Client: A tryptophan near the start of my target, a LuxR family transcriptional regulator from Methylobacteriaceae, stands out at the binding site.

The target sequence is: MHTQEPWLKTLERMSCGGLVIDTQGGVVAINDTAERILGREVTPDAQACRDGWQRDALKRLLARAGTRLRIDHEAWITVQHDDGAPLILHAIPLASPATPTPAADAHTMLVMVDLRERPRPAATALQRLFDLTPAEARLALAIGGGLTLQEVSDETGLSNATLRSQLSSTFHKTGTRRQPELVALLARIAILP

My starting design, a 90-residue minibinder, is: GDRLDVLLRDLLFEFVEELAEDVLETFREQGLPPFYEKAKAAFREFRRALRRILRRSSSYQLRFAARLAFISFFRALIRLPREYLARRRR

The two are predicted to dock like this:
């Protein structure tokens, strides 16, 4: 399990789900993105109350694609979300069935690419691209996430005048003139992890 | 063309290349020494492919194309020890 942790963290940084399945179909390691994807296949109660929910969720997901994982074969599997957006799974066999190991070893790495994801730009990308202050970047991200200035004021305690000043500075530095233009710009730069 | 688009493609390349270098370093720390030269060769091929893909892909597909290229490189590295051990056990 611990030898797989760096791989799962690396996949997370590319916004890819990653999980490792043992020879009995059990999930032995999983990153946050994969856990969120699998969580869509079960109710919150099942997720909170039941061991093995991840295995059951994976079985449901694969059944929707009409397929099973196969030992010793790589696979690319496409599954549709409820709204028709694709979820792509790549199964990568890690161990040969003919190669016994002394430890309980992972059998298959499953990589997940969720095309329904709406990526958000990192605050550091905004600061680097447009020379925004940390406060300006946080405000831009809050606005891009759908908060109003009043909602930001309520959460931060900053006055509307202060927030309008920060937003005006953000507009100037980003070369935008209105909030809808800023939101559209954020969507473009969201290709950066 | 669009200067922001060019900048974003360059930054995406740099980010993915840096992450792939981290993967190569993780492989070196956990892998067997006989595989490191092959891993470095795969990394060089990956860099060339990534540069080509990011130059040719439409803006809508850049993030997906970069993720696929990275996953292809990732897969190539994690399978090297498995293939070696499988052959030694025969």
């Amino acid at each position: 399990m611990h030898t797989q942790e760096p791989w799962l963290k690396t996949l997370e940084r590319m916004s890819c789900g990653g999980l490792v399945i043992d020879t009995q179909g059990g999930v032995v390691a999983i990153n946050d993105t994969a856990e969120r994807i699998l969580g869509r296949e079960v109710t919150p109660d099942a997720q909170a109350c039941r061991d093995g929910w991840q295995r059951d969720a994976l079985k449901r997901l694969l059944a929707r694609a009409g397929t099973r994982l196969r030992i010793d074969h790589e696979a690319w599997i496409t599954v549709q979300h409820d709204d028709g957006a694709p979820l792509i799974l790549h199964a990568i066999p890690l161990a040969s069935p003919a190669t016994p190991t002394p430890a309980a070893d992972a059998h298959t790495m499953l990589v997940m690419v969720d095309l329904r994801e709406r990526p958000r730009p990192a605050a550091t990308a905004l600061q680097r691209l447009f020379d925004l202050t940390p406060a300006e970047a946080r405000l831009a991200l809050a606005i891009g996430g759908g908060l109003t200035l009043q909602e930001v004021s309520d959460e931060t305690g900053l006055s509307n005048a202060t927030l309008r000043s920060q937003l005006s500075s953000t507009f100037h530095k980003t070369g935008t003139r209105r909030q809808p233009e800023l939101v559209a710009l954020l969507a473009r730069i969201a290709i950066l992890p | 063309g669009d200067r922001l688009d060019v900048l974003l493609r360059d930054l995406l390349f740099e980010f993915v290349e840096e992450l792939a270098e981290d993967v190569l370093e993780t492989f070196r720390e956990q892998g067997l020494p006989p595989f490191y030269e092959k891993a470095k060769a795969a990394f060089r091929e990956f860099r060339r492919a990534l540069r080509r893909i990011l130059r040719r892909s439409s803006s809508y597909q850049l993030r997906f194309a970069a993720r696929l290229a990275f996953i292809s490189f990732f897969r190539a590295l994690i399978r090297l020890p498995r293939e070696y051990l499988a052959r030694r056990r025969r």

Consultant: That tryptophan, Trp7, meets both the first and third helices of the binder. Every structure and outcome here is computed from modelled complexes, not measured. Each design is compared with its parent, the best so far.

Client: Do Asp22→Ile and Arg63→Gln hurt or help binding?

Consultant: They are predicted to hurt badly. In the binder's first helix, Ile22 gives up a salt bridge to the target's Arg13. In the third, Gln63 trades a hydrogen bond to the target's Ser15 for one to the Ala190 backbone, and leaves Pro119. Either change could be responsible.

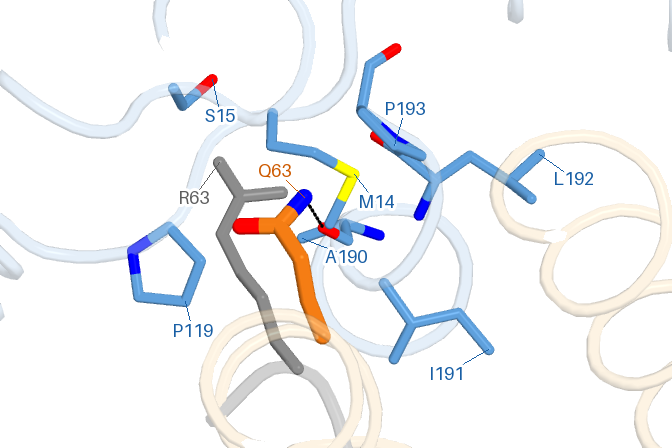
Arg63→Gln near the target's Ser15, Pro119 and Ala190, with the old side chain gray, the new one orange and target residues blue. Here and below, any dashes link polar atoms that lie close in one sampled model; a bond that most other predictions lack is treated as absent in the text.

Client: Would Ala66→Glu with Leu85→Asn bind less well than the parent?

Consultant: Yes, less well, by prediction. Glu66 in the third helix presses against the target's Met14, which alanine only grazes, and a charge may sit poorly beside that greasy side chain. Asn85 loses leucine's faint contact with the target's Thr99.

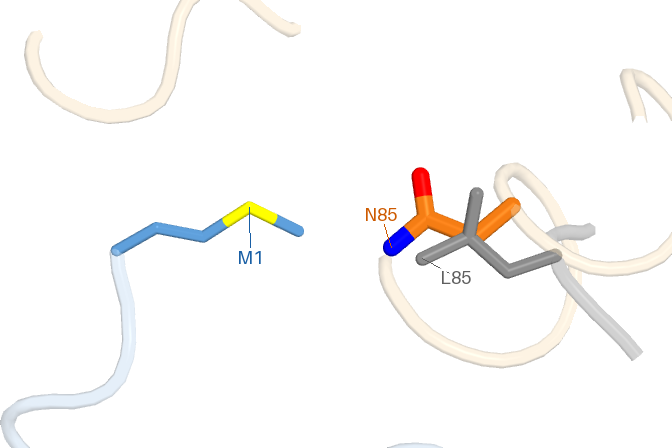
Leu85→Asn with the target's Met1, the old binder overlaid on the new pose.

Client: Quick check on Leu4→Glu with Phe15→Leu: gain, loss or wash?

Consultant: A large predicted loss, with no reliable placement of the binder. In the parent's first helix, Leu4 lies against the target's Arg188, and Phe15 against Met14 and Pro193. Charging one and shrinking the other may weaken that nonpolar face.

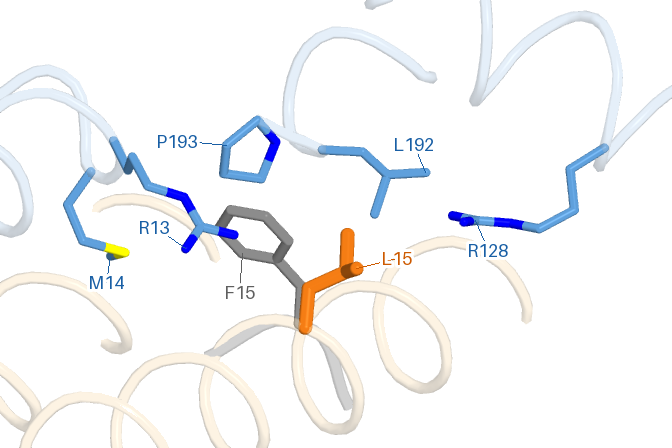
Phe15→Leu overlaid on the parent's pose, near the target's Met14, Leu192 and Pro193.

Client: Are Leu7→Ile and Ile78→Val favourable or unfavourable?

Consultant: Neither; they look neutral in the model, so the parent stays. Ile7 eases away from the target's Leu129, while Val78 keeps the target's Trp7 and Leu94 but loses Ile92. These modest nonpolar swaps seem tolerated.

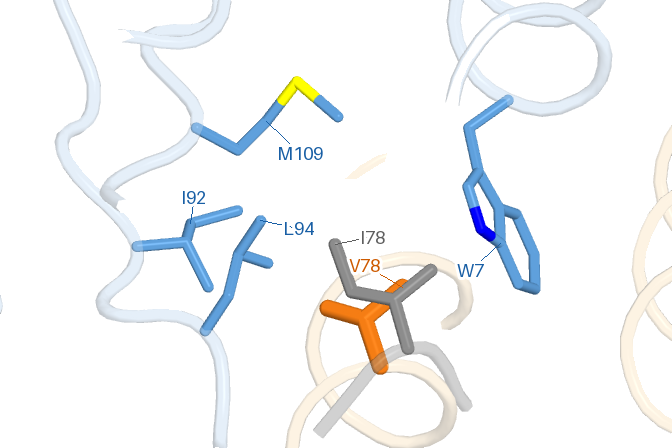
Ile78→Val among the target's Trp7, Ile92 and Leu94.

Client: How do you rate Leu11→Phe with Leu12→Phe?

Consultant: Very harmful, the predictions suggest. Phe11 adds the target's Arg128 and Leu129 to its Leu192 contact, and Phe12 settles against Leu192 and Pro193, previously just brushed. Those gains don't explain the result, though the rings might shift the binder, whose Arg67 and Arg79 lose hydrogen bonds to the target's backbone.

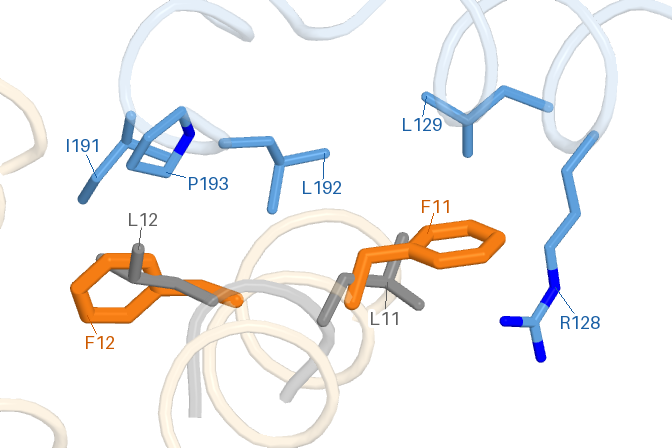
Leu11→Phe and Leu12→Phe beside the target's Arg128, Leu129, Leu192 and Pro193.

Client: Do Ile78→Lys and Arg82→Ser help or hurt?

Consultant: They are expected to hurt greatly, and the binder's position becomes uncertain. The parent's Ile78 nestles among the target's Trp7, Ile92 and Leu94, an awkward place for a charge. Its Arg82 pairs with the target's Asp72 and bonds to the backbone of Leu94 and Ala95, a reach serine probably lacks.

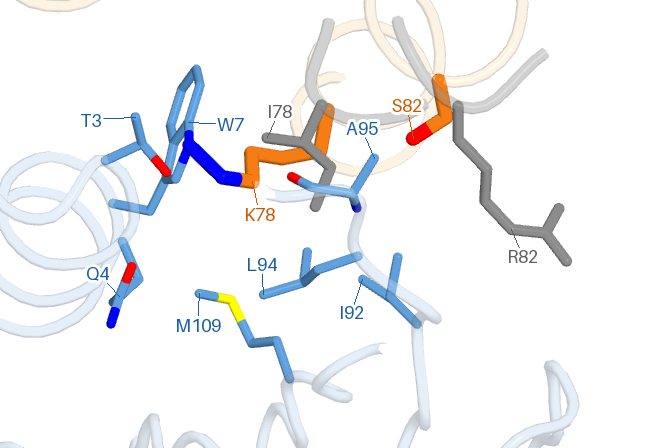
Ile78→Lys and Arg82→Ser near the target's Trp7, Ile92, Leu94 and Ala95.

Client: Would Glu37→Arg with Arg75→Glu weaken binding?

Consultant: Yes, severely, in the model. Position 37, in the second helix, stays clear of the target either way. Arg75 in the third forms a salt bridge with the target's Glu74, whereas Glu75 puts like charges together. Repulsion plausibly outweighs its new hydrogen bond to the target's His90.

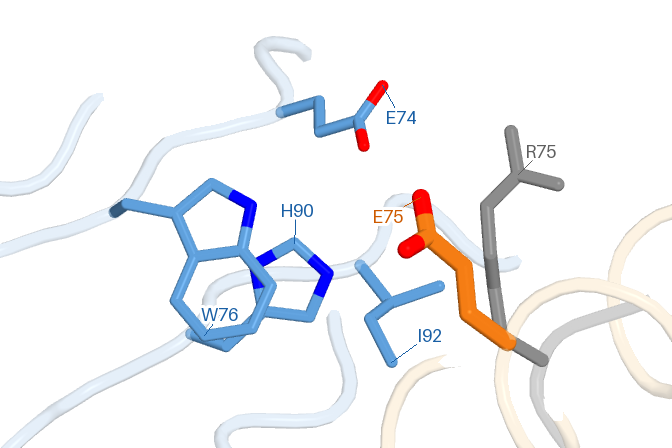
Arg75→Glu beside the target's Glu74, His90 and Ile92.

Client: Phe27→Val with Ala66→Phe: gain, loss or wash?

Consultant: A predicted loss. Position 27 only skims the target's Trp7 with either residue. Phe66 reaches the target's Met14 and Pro193, but the binder's Val16 loses Met14. Since glutamate at 66 accompanies the same loss, larger residues may crowd this spot.

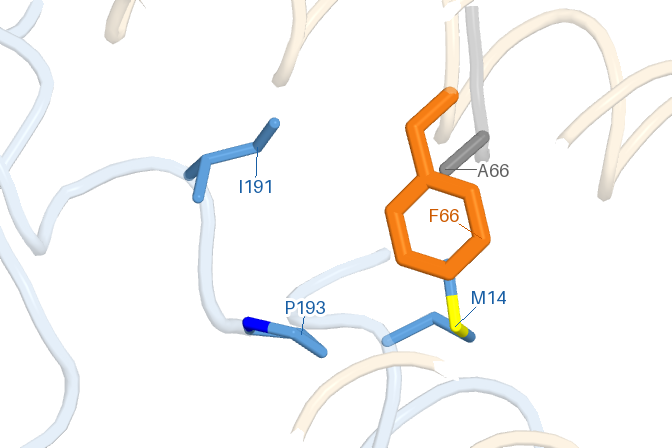
Ala66→Phe near the target's Met14, Ile191 and Pro193.

Client: Is Leu62→Phe with Arg67→Tyr favourable or unfavourable?

Consultant: Strongly unfavourable by prediction, with no trustworthy binding arrangement. In the parent's third helix, Leu62 rests on the target's Ile191, and Arg67 donates hydrogen bonds to the backbone of Met14 and Ser15. Tyrosine is unlikely to reproduce those, and either ring may fit poorly.

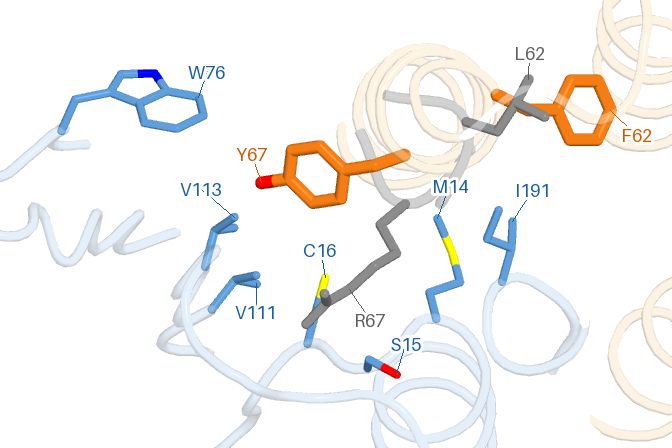
Arg67→Tyr and Leu62→Phe near the target's Met14, Ser15, Cys16 and Ile191.

Client: How would you rate Phe27→Leu with Arg67→Met?

Consultant: Harmful, most likely, on the computed result. Leu27 stays at the fringe of the target's Trp7. Met67 keeps arginine's contacts with the target's Met14 and Cys16 and adds Val113, but cannot donate those hydrogen bonds. That suggests arginine's polar tip matters, although position 27 may contribute.

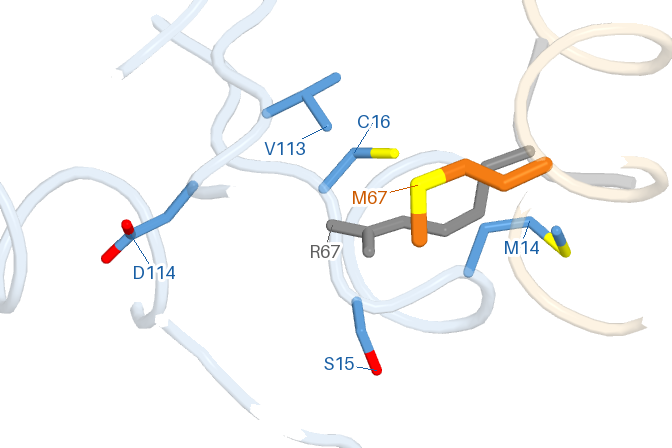
Arg67→Met among the target's Met14, Ser15, Cys16 and Val113.

Client: Do Asp22→Glu and Arg75→Ser hurt or help?

Consultant: They help, according to the prediction, and this design becomes the parent. Glu22 preserves the salt bridge to the target's Arg13. Ser75 surrenders the one to Glu74 but hydrogen-bonds to His90, and the binder's Ile71 gains the target's Trp76 and His90. A small neutral residue may let the helix settle against these strands, though either mutation could supply the benefit.

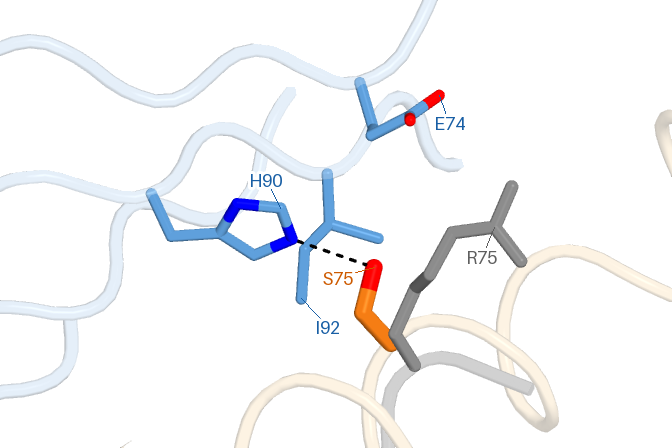
Arg75→Ser beside the target's Glu74, His90 and Ile92.

Client: Would Gly1→Ser with Phe64→Asn bind less well than this parent?

Consultant: No, about as well in the model, so neither is kept. Position 1 has no lasting contact either way. Asn64 loses phenylalanine's contact with the target's Ile88 but stays against Leu115 and bonds to its backbone, apparently an even trade.

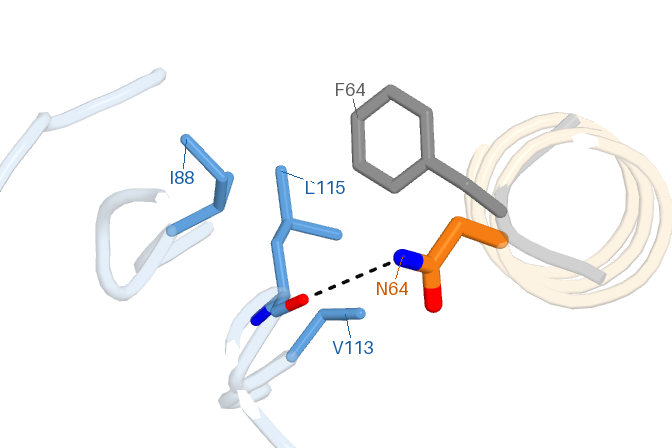
Phe64→Asn near the target's Ile88, Val113 and Leu115.

Client: And Leu19→Ile with Phe64→Asn: gain, loss or wash?

Consultant: A predicted gain, and both carry forward. Ile19 in the first helix keeps the target's Arg13 and Met14 while exchanging Thr10 for Pro193, and the binder's Phe15 gains the target's Arg128 and Leu192. Asn64 again bonds to the target's Leu115 backbone. Since it looks neutral alongside Ser1, isoleucine's branched shape is the likelier cause.

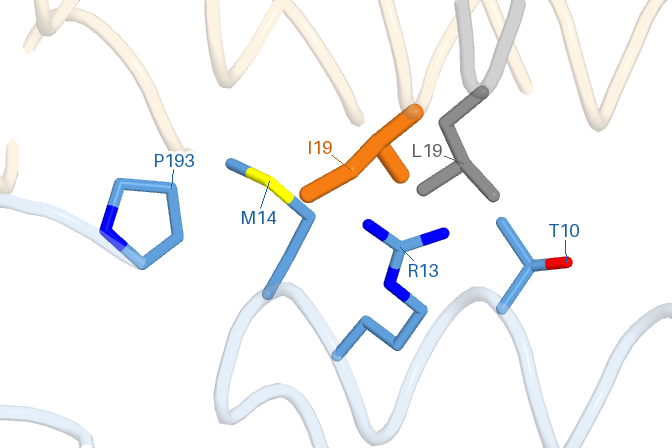
Leu19→Ile among the target's Thr10, Arg13, Met14 and Pro193.

Client: Are Phe15→Tyr and Ile78→Val favourable or unfavourable?

Consultant: Unfavourable, by prediction. Tyr15 bonds to the target's Arg13 backbone and keeps Pro193, but leaves Ala125, Arg128 and Leu192. Val78 retains the target's Trp7 and Ile92 and seems tolerated in an earlier design, so I suspect the hydroxyl draws the ring from its seat.

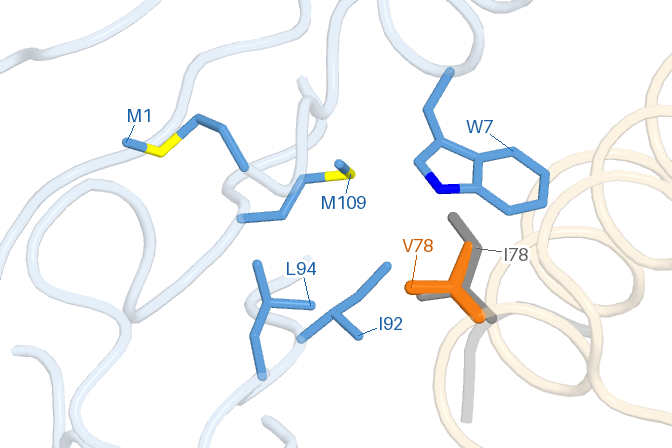
Ile78→Val near the target's Trp7, Ile92 and Leu94.

Client: What is your rating of Val23→Lys with Gln30→Leu?

Consultant: Very harmful, as modelled. Lys23 keeps valine's contacts with the target's Trp7 and Thr10 and adds a hydrogen bond to Thr10, but brings charge into a largely nonpolar spot. Further along the first helix, Leu30 loses glutamine's bond to the target's Thr3 backbone. Both could be costly.

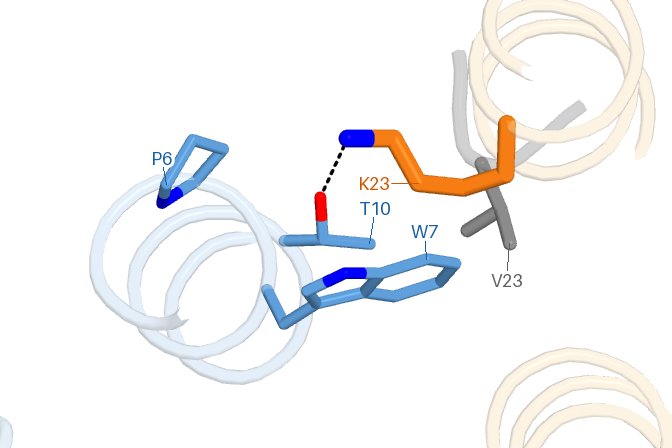
Val23→Lys beside the target's Pro6, Trp7 and Thr10.

Client: Do Glu18→Asp and Glu22→Gln help or hurt?

Consultant: They are predicted to hurt. The parent's glutamates pair with the target's Arg128 and Arg13, respectively, and both salt bridges disappear. Asp18 is presumably too short, while Gln22 lacks the charge.

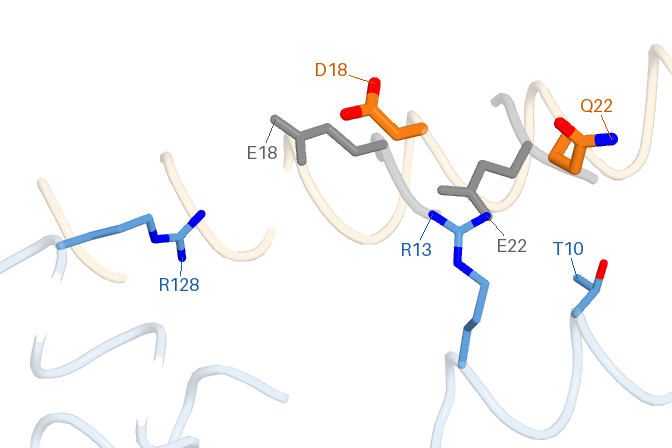
Glu22→Gln and Glu18→Asp near the target's Thr10, Arg13 and Arg128.

Client: Would Glu18→Asp with Ser75→Asp bind less well than the parent?

Consultant: Yes, weaker binding is expected. Asp18 again misses the target's Arg128. Asp75 stays against the target's His90 and Ile92, but loses serine's hydrogen bond and brings negative charge near Glu74, as glutamate does. The two effects can't be separated here.

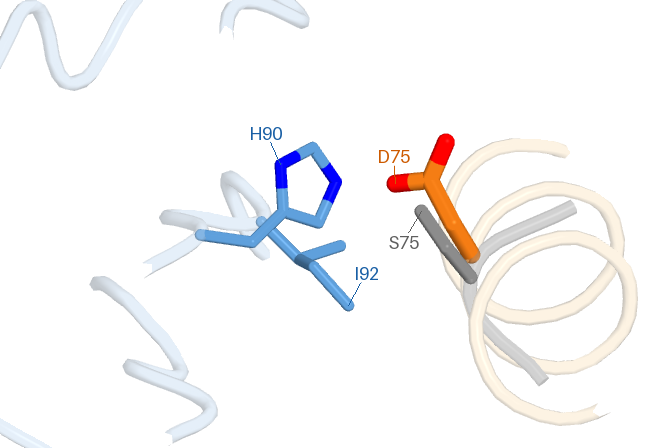
Ser75→Asp beside the target's His90 and Ile92.

Client: Leu12→Ile with Phe74→Pro: gain, loss or wash?

Consultant: A heavy predicted loss, leaving no dependable pose. The parent's Leu12 touches the target's Ile191 and Leu192, while its Phe74 fills a hollow lined by Trp7, Leu11, Ile92, Met109 and Val111. Proline would remove that ring and probably kink the third helix, making it the main suspect.

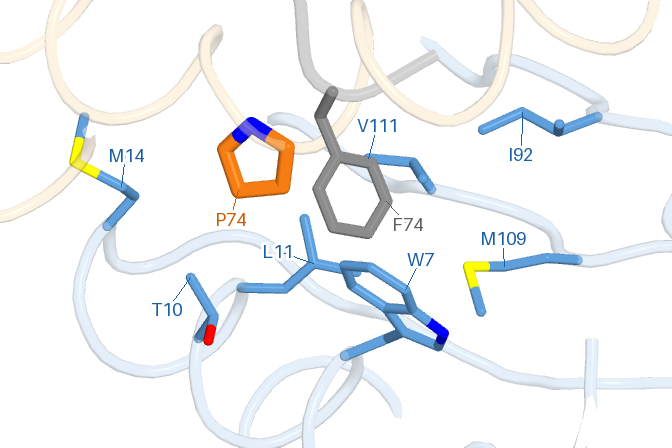
Phe74→Pro overlaid on the parent's pose, among the target's Trp7, Leu11, Ile92, Met109 and Val111.

Client: Which design is best overall?

Consultant: The one carrying Leu19→Ile, Asp22→Glu, Phe64→Asn and Arg75→Ser. It is predicted to bind better than the start, with a confidently modelled interface.

Its sequence is: GDRLDVLLRDLLFEFVEEIAEEVLETFREQGLPPFYEKAKAAFREFRRALRRILRRSSSYQLRNAARLAFISFFSALIRLPREYLARRRR

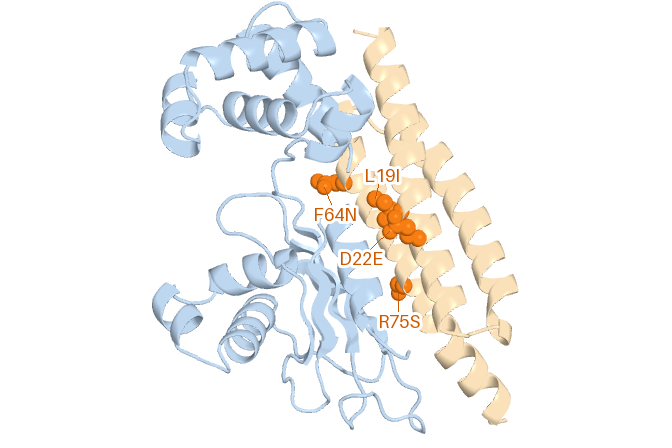
The final complex, with the target pale blue, the binder pale orange and side chains that differ from the start as orange spheres.

Client: So what does this target want from a binder?

Consultant: The predictions favour two helices with well-fitted nonpolar faces. On the binder's first, Leu8, Leu11, Leu12, Phe15 and Ile19 cover the target's stretch from Arg188 to Pro193, and Val23 meets Trp7. On its third, Ile71 lies against the target's strands, Phe74 fills the hollow beside Trp7, and position 78 takes isoleucine or valine.

Around that core, they favour acids at binder positions 18 and 22 that reach the target's Arg128 and Arg13, arginines at 63, 67 and 82 for hydrogen bonding, and a small neutral residue at 75 facing the target's His90. Binder position 64 accepts phenylalanine or asparagine.

They argue against acids near the target's Glu74, lysine at binder positions 23 or 78, extra bulk at 11, 12 or 66, leucine or tyrosine at 15, and proline within the third helix. Because the mutations come in pairs, each single-position preference remains an inference.